The target was a lactococcin 972 family bacteriocin from Weissella viridescens.

Target sequence: MDSDMKKLLLATTVLGGMLALGTVQASAATIDINDSTPGVQSLYFDKDNNLAGASSKNLFERASACGSADIAKNKTPQLAGAVNYANGRWVYYTDHNNYLNGYKWGHSNYTQRKLSHSSSARVGGTLRSASARAEQQSQAVAKAKGSFTPSIDNGSR

Starting nanobody, numbered sequentially along its chain: QVQLQESGGGLVQAGGSLRLSCAASGNISSIKLTGWYRQAPGKERELVASINIEDFTNYADSVKGRFTISRDNAKNTVYLQMNSLKPEDTAVYYCAAITNGEVFYGLFPEEEYDYWGQGTQVTVSS

Co-folded model of the target and the binder:
């Protein structure tokens, strides 16, 4: 099992919401960013669930380096991944994927141990947001066709 | 507002080189990311390269090692140096920009770009 597969499996076993990373977590990415209070963080995935960009250099480089789903199979994988911050954990994924028309449910779930916080999910033109207090998970899901842009933000204490 | 004007396109033989220019005018301080797209006849528009205000660059796999994006701040111009050109590179090349907000990293989907140039034709003969 390669290192990316081992990371994904280890991250899955320590997640509180592990059911969202079922059998497709082999294509997911887990990255560790040693930053306790990042600003707004966003990832950008195209309509075929490929990483297209990020809102910060460190996030983009780390997400790119973790590897992606098997692109050589010419199939849009079920996207799943997580980002661990010093005081928080961001989990993003898609499910209910229709690979013929690009329909999906895009999820952005975030727990911050010390601050109130929010997450959002945008799929195509549809944006949904959720907020939570410290130690609670915010859960955002958008159901539409198109690109997927999960985001998080931290509030004040 | 931002205006983008491409130049430098033309006819070139396979294996040759061209340098495209994208001159920006207007509220250029708002530009956070500049990218080059191309569209071949009958094909979807595809992103080729991007450069942000920190000179962070990204390239499509089809052009890595052959194309180089760069910026000249004194001229408010972004360049696309295209080397080892192939007939498959034949397309209309568009310059595009993302303005306002956070500094951006990556190739970003087409819908994130706020401003577009008119395009310049590149034709690579075999």
């Amino acid at each position: 099992m390669d290192s990316d597969m081992k990371k994904l499996l280890l991250a899955t076993t320590v997640l509180g919401g592990m059911l969202a990373l079922g059998t497709v977590q082999a294509s997911a990415a887990t990255i560790d960013i040693n930053d306790s209070t990042p600003g707004v963080q966003s990832l950008y995935f195209d309509k075929d669930n490929n990483l297209a960009g990020a809102s910060s250099k460190n996030l983009f480089e780390r997400a790119s380096a973790c590897g992606s789903a098997d692109i050589a199979k010419n199939k849009t994988p079920q996207l799943a991944g997580a980002v661990n911050y010093a005081n928080g954990r961001w989990v993003y994924y898609t499910d209910h994927n229709n690979y013929l028309n690009g329909y999906k449910w895009g999820h952005s779930n975030y727990t911050q141990r010390k601050l109130s916080h929010s997450s959002s999910a945008r799929v195509g033109g549809t944006l949904r947001s959720a907020s939570a207090r410290a130690e609670q998970q915010s859960q955002a899901v958008a159901k539409a066709k198109g690109s997927f842009t999960p985001s998080i933000d931290n509030g004040s204490r | 507002q931002v205006q983008l004007q491409e130049s430098g396109g033309g006819l070139v033989q396979a294996g040759g080189s061209l340098r495209l220019s994208c001159a920006a005018s207007g509220n250029i301080s708002s530009i956070k990311l500049t990218g080059w797209y191309r569209q071949a006849p009958g094909k979807e528009r595809e992103l080729v390269a991007s450069i942000n205000i920190e000179d962070f660059t990204n390239y499509a796999d089809s052009v890595k090692g052959r194309f180089t994006i760069s910026r000249d701040n004194a001229k408010n111009t972004v360049y696309l140096q295209m080397n080892s050109l192939k007939p498959e590179d034949t397309a209309v090349y568009y310059c595009a920009a993302i303005t306002n907000g956070e500094v951006f990293y990556g190739l970003f989907p087409e819908e994130e770009y706020d401003y577009w140039g008119q395009g310049t034709q590149v034709t690579v003969s075999s």

All structures were computed, and each change in binding reflects how a model rated the variant's predicted interface, not a measurement.

Round 1 changed the binder's F to H at position 56, F to Y at position 108 and E to M at position 111. F56, in CDR2, had rested against target K57, F60 and E61. In CDR3, F108 had contacted target Y44 and G53 and shared a backbone hydrogen bond with A52, while E111 had hydrogen-bonded to target S147. The result was a large predicted loss. The variant could not be placed reliably, and no single edit could be blamed.

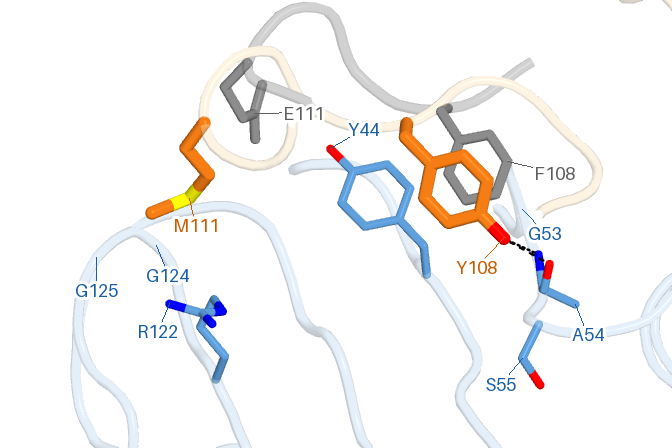
Y108 and M111 near target Y44, G53 and R122, with old side chains gray, new ones orange and target residues blue. The close-ups each come from a single predicted structure, whose polar contacts are dashed; some don't hold up in repeat predictions, and the text doesn't count them.

Round 2 combined N to I at position 58, Y to K at position 105 and P to I at position 109. N58 had touched target F60, and P109 target A52. Y105 had lain against target S55, S56, K57 and F60, its backbone hydrogen-bonded to that of A54. A large predicted loss followed, with no dependable binding geometry to separate the edits' effects.

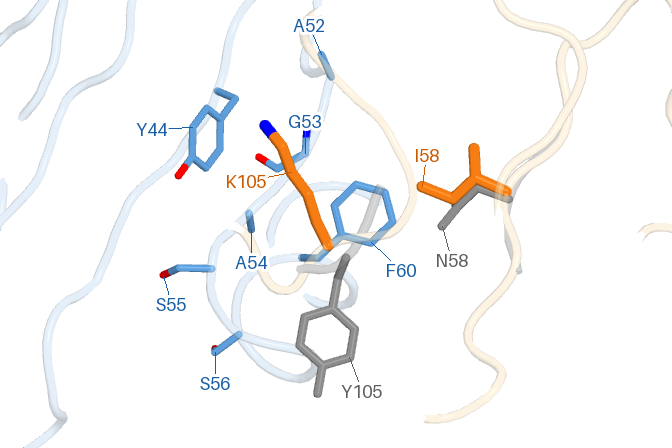
K105 and I58, overlaid on the parent's pose, near target A54, S55 and F60.

Round 3 changed only Y to F at position 105, the ring beside target K57 and F60. This gave a predicted loss and an uncertain pose. Phenylalanine lacks only the hydroxyl, suggesting that this polar group mattered, although no hydrogen bond had been identified for it.

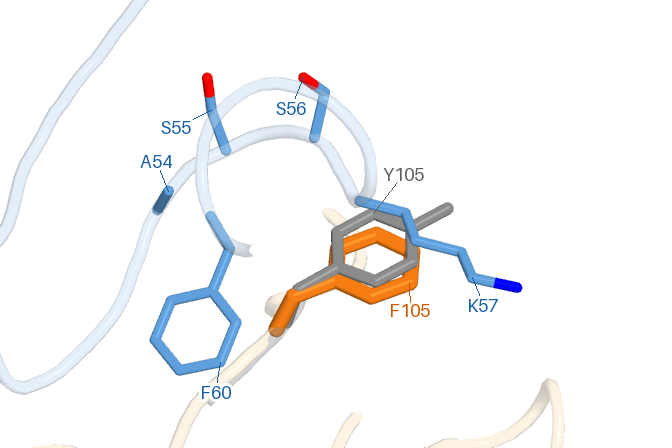
Y to F at position 105, with target S55, S56, K57 and F60.

In round 4, F to S at position 104 replaced a CDR3 ring that leaned on target Y44. Predicted binding was essentially unchanged, and the parent sequence was kept. S104 only grazed target A54. Binder N58, F108 and P109 lost contacts, but V103 met target A54, P109 shifted onto target Y44 and E112 hydrogen-bonded to that tyrosine, possibly compensating.

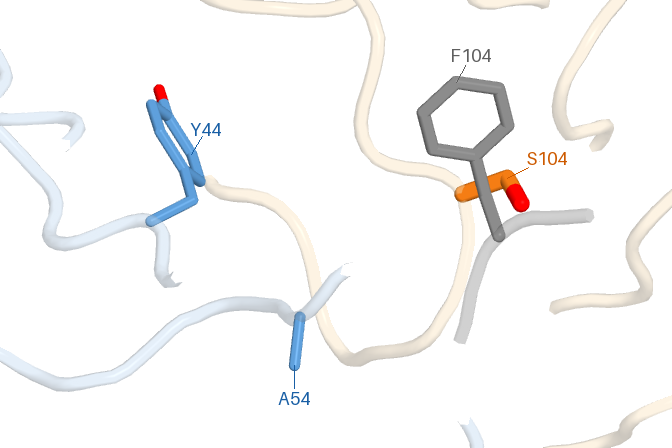
F to S at position 104, with target Y44 and A54.

Round 5 tried Y to P at position 105, whose backbone had paired with target A54. The predicted loss was large, and the placement unreliable. Proline has neither an aromatic ring nor an amide hydrogen, so it may have disrupted both packing and backbone pairing.

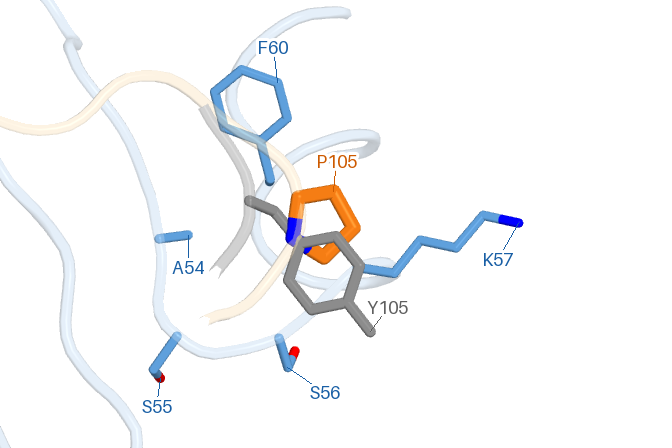
Y to P at position 105, overlaid on the parent's pose, with target A54, K57 and F60.

Round 6 changed F to W at position 56, against target K57, F60 and E61. Predicted binding held level, and the edit was not retained. W56 still covered target K57 and F60, and E112 gained a hydrogen bond to target Y44, while binder N58, F108 and P109 lost contacts. The site apparently accommodated a larger ring without benefiting from it.

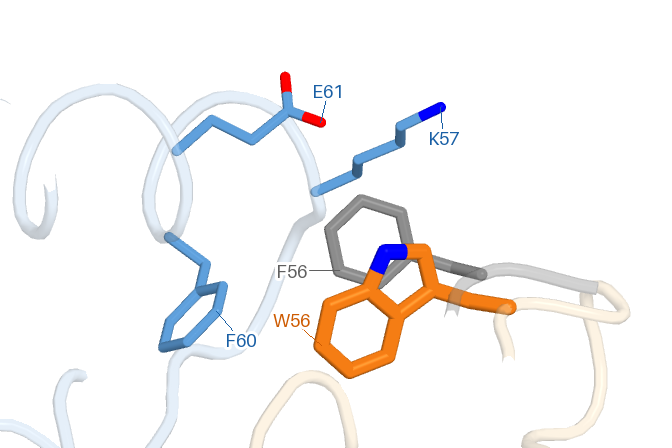
F to W at position 56, with target K57, F60 and E61.

Round 7 made the edit F to N at position 104, next to target Y44. It brought a predicted loss and left the interface uncertain. Since serine had been tolerated, removal of the ring alone did not explain this.

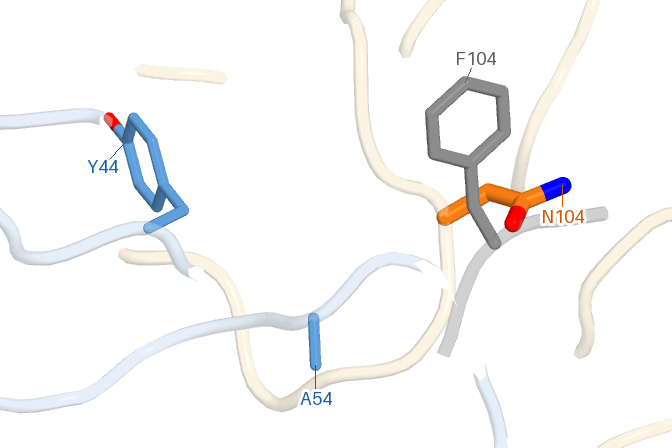
F to N at position 104, with target Y44 and A54.

In round 8, G to F at position 106 altered a residue that lightly brushed target A52, G53 and F60. A large predicted loss resulted, with no trustworthy pose. Both neighbors of this glycine had bonded to the target's backbone, probably leaving little room for a ring between them.

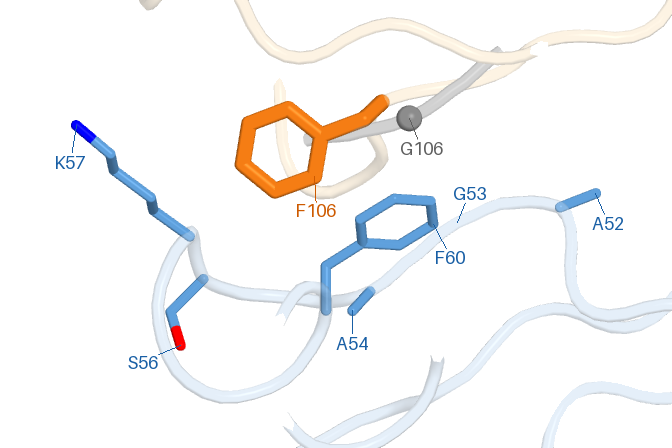
G to F at position 106, with target A52, G53 and F60.

Round 9 changed V to P at position 103, which had only skimmed target S55. The edit produced a predicted gain, and the variant became the parent sequence. P103 made the same marginal contact, which did not explain the gain. Proline may instead have stiffened CDR3 in a suitable shape.

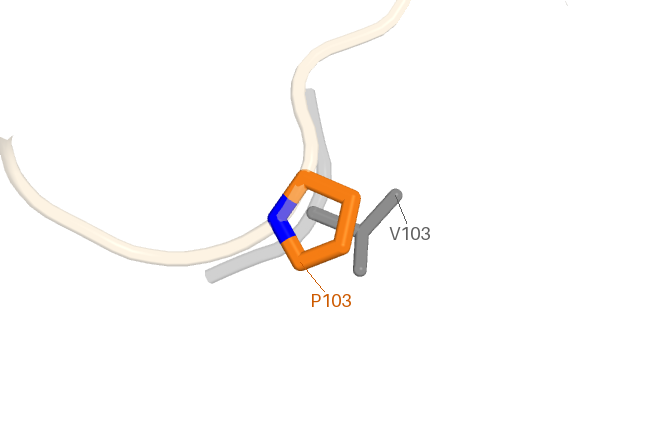
V to P at position 103, with no target residue near enough to draw.

Round 10 combined F to I at position 56, F to L at position 108 and P to R at position 109. In the new parent, F56 touched target K57 and F60; F108 engaged target Y44, G53 and A52; and P109 met target Y44, D46, A52 and S147. Together the edits caused a large predicted loss. No reliable complex emerged, so the removed rings and the added charge all remained possible causes.

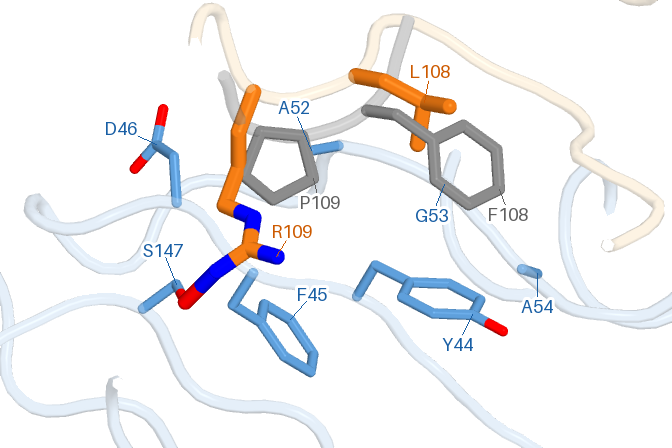
R109 and L108 near target Y44, D46, A52 and S147.

Round 11 isolated F to Y at position 108, where the ring sat against target Y44 and G53. The predicted loss was large. Yet Y108 kept those contacts and the backbone bond to target A52, and added a hydrogen bond to the backbone of target A54, while F56 regained target E61. The contacts did not account for the loss, though burying a hydroxyl may have cost more than its bond returned.

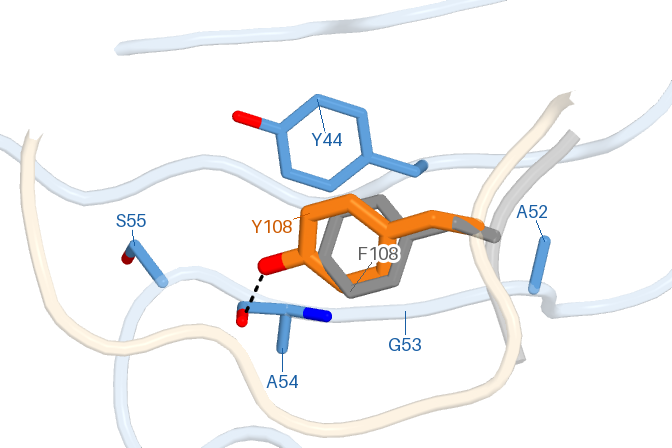
F to Y at position 108, with target Y44, G53 and A54.

Round 12 introduced N to G at position 100, E to G at position 102 and L to M at position 107. Of these, only L107 had a steady target contact, a backbone hydrogen bond with A52. The variant showed a predicted loss. M107 preserved that bond, but F108 lost its own, N58 left target F60, and a salt bridge between binder E44 and target K47 disappeared. The glycines may have loosened the loop, although no edit was tested alone.

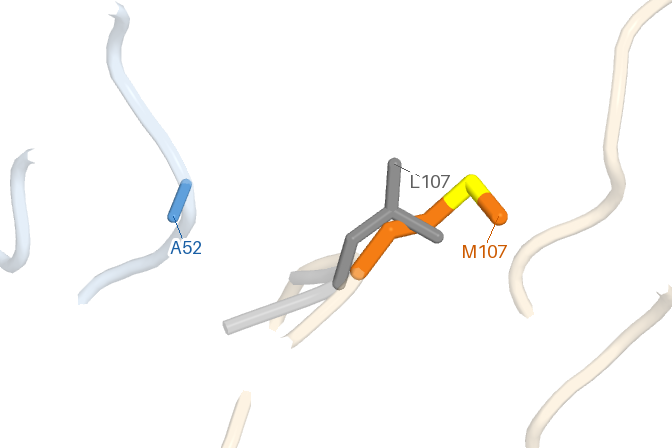
L to M at position 107, with target A52.

Round 13 changed N to S at position 58, E to G at position 102 and F to I at position 108. N58 had touched target F60, E102 had no stable partner, and F108 had engaged target Y44, G53 and A52. A large predicted gain made this variant the parent sequence. Neither S58 nor G102 held a steady contact, while I108 packed against target Y44 and G53 without the backbone bond. Binder E112 recovered a salt bridge to target R122, and P109 withdrew from target D46 and A52. A compact hydrophobic residue at 108 may have fitted better, but the credit belonged to the combination.

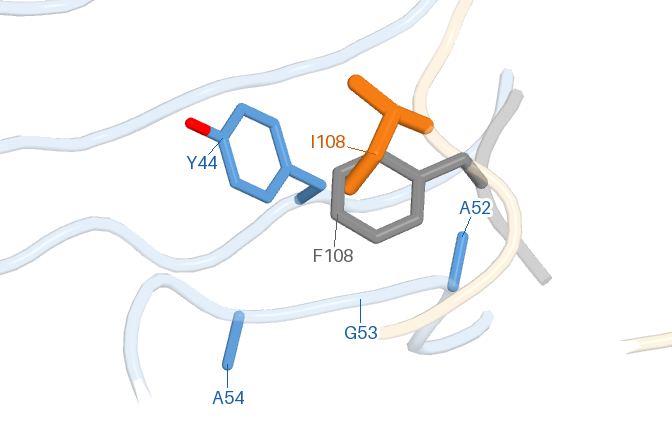
F to I at position 108, with target Y44, A52 and G53.

In round 14, P to V at position 109 replaced a residue lying against target Y44 and S147. This yielded a predicted gain and was carried forward. V109 kept both contacts, and I108 formed the backbone hydrogen bond with target A52. Valine, which favors extended backbones, plausibly helped the loop align with that target strand.

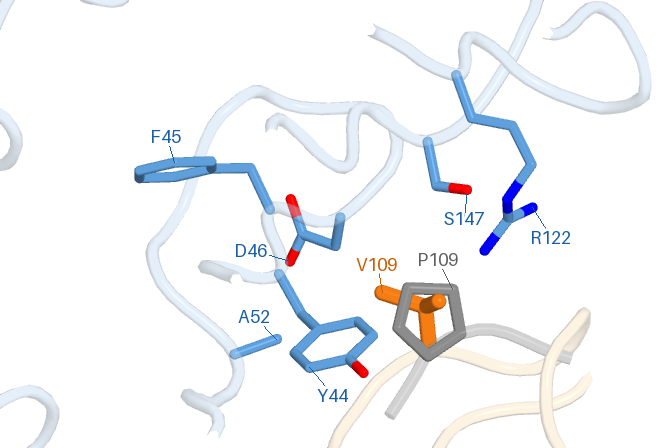
P to V at position 109, with target Y44, A52 and S147.

Round 15 tried G to V at position 106, in glancing contact with target A52, G53 and F60. The outcome was a large predicted loss, with the binder's placement unresolved. As with phenylalanine, the side chain probably crowded the target or prevented a backbone shape open to glycine.

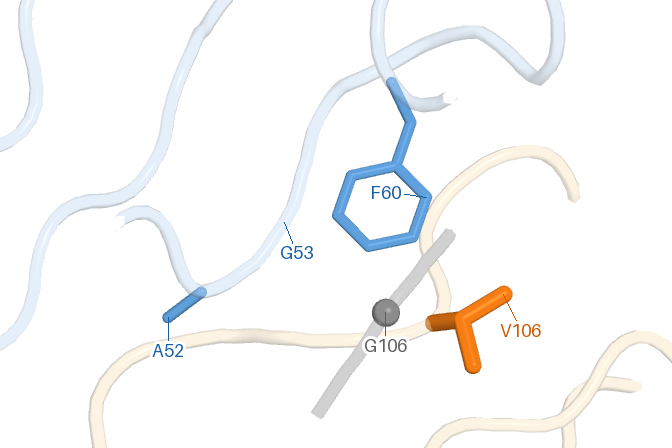
G to V at position 106, overlaid on the parent's pose, with target A52, G53 and F60.

Round 16 combined F to L at position 104, L to S at position 107 and I to F at position 108. F104 had contacted target Y44, and I108 target Y44 and G53, while the L107 and I108 backbones had bonded to target A52. A predicted loss followed. The backbone bonds and the packing at 108 survived, but L104 only grazed target Y44 and A54, and V109 lost target Y44 and S147. Looser packing around that tyrosine was a possible cause, not traceable to one edit.

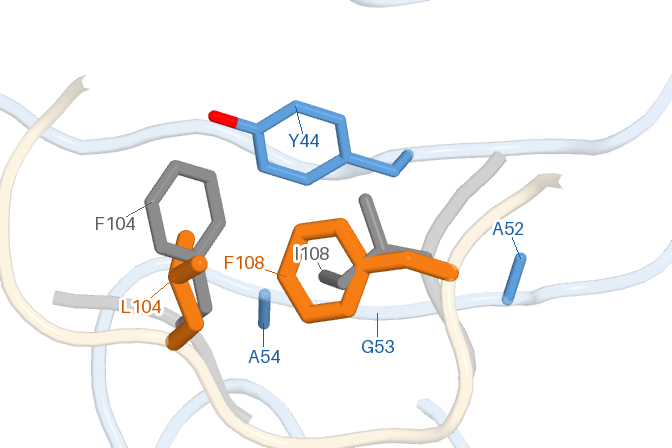
F108 and L104 near target Y44, A52, G53 and A54.

The best design came from round 14 and showed a large predicted gain over the start, with a confidently modelled interface. It carried N to S at position 58, E to G at position 102, V to P at position 103, F to I at position 108 and P to V at position 109.

Final sequence: QVQLQESGGGLVQAGGSLRLSCAASGNISSIKLTGWYRQAPGKERELVASINIEDFTSYADSVKGRFTISRDNAKNTVYLQMNSLKPEDTAVYYCAAITNGGPFYGLIVEEEYDYWGQGTQVTVSS

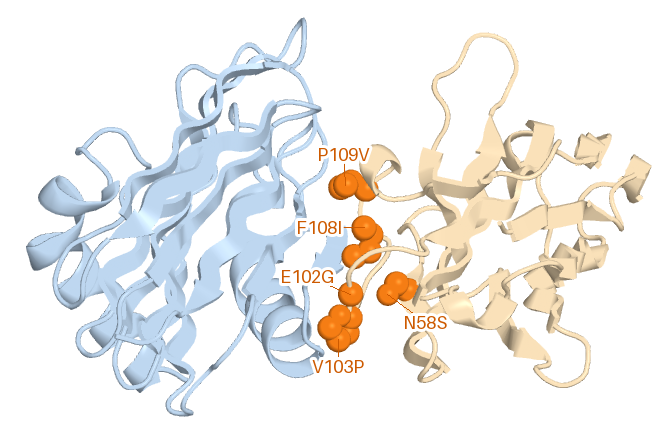
The final complex, with the target pale blue, the binder pale orange and side chains that differ from the start as orange spheres.

Overall, the predictions favored a CDR3 that paired with the target's A52 to A54 strand through the backbones of binder positions 105, 107 and 108. They preferred tyrosine at 105, against target S55 to K57 and F60, and glycine at 106. Around target Y44 they favored compact hydrophobic residues: valine at 109, and isoleucine at 108 as introduced alongside S58 and G102. Proline was preferred at 103, at the edge of the interface. An aromatic ring at 56 covered target K57 and F60, and glutamates at 111 and 112 reached target S147 and R122, respectively, though neither glutamate was varied alone. Position 104 accepted phenylalanine or serine. The predictions argued against phenylalanine or proline at 105, bulky or branched side chains at 106, tyrosine at 108 and asparagine at 104.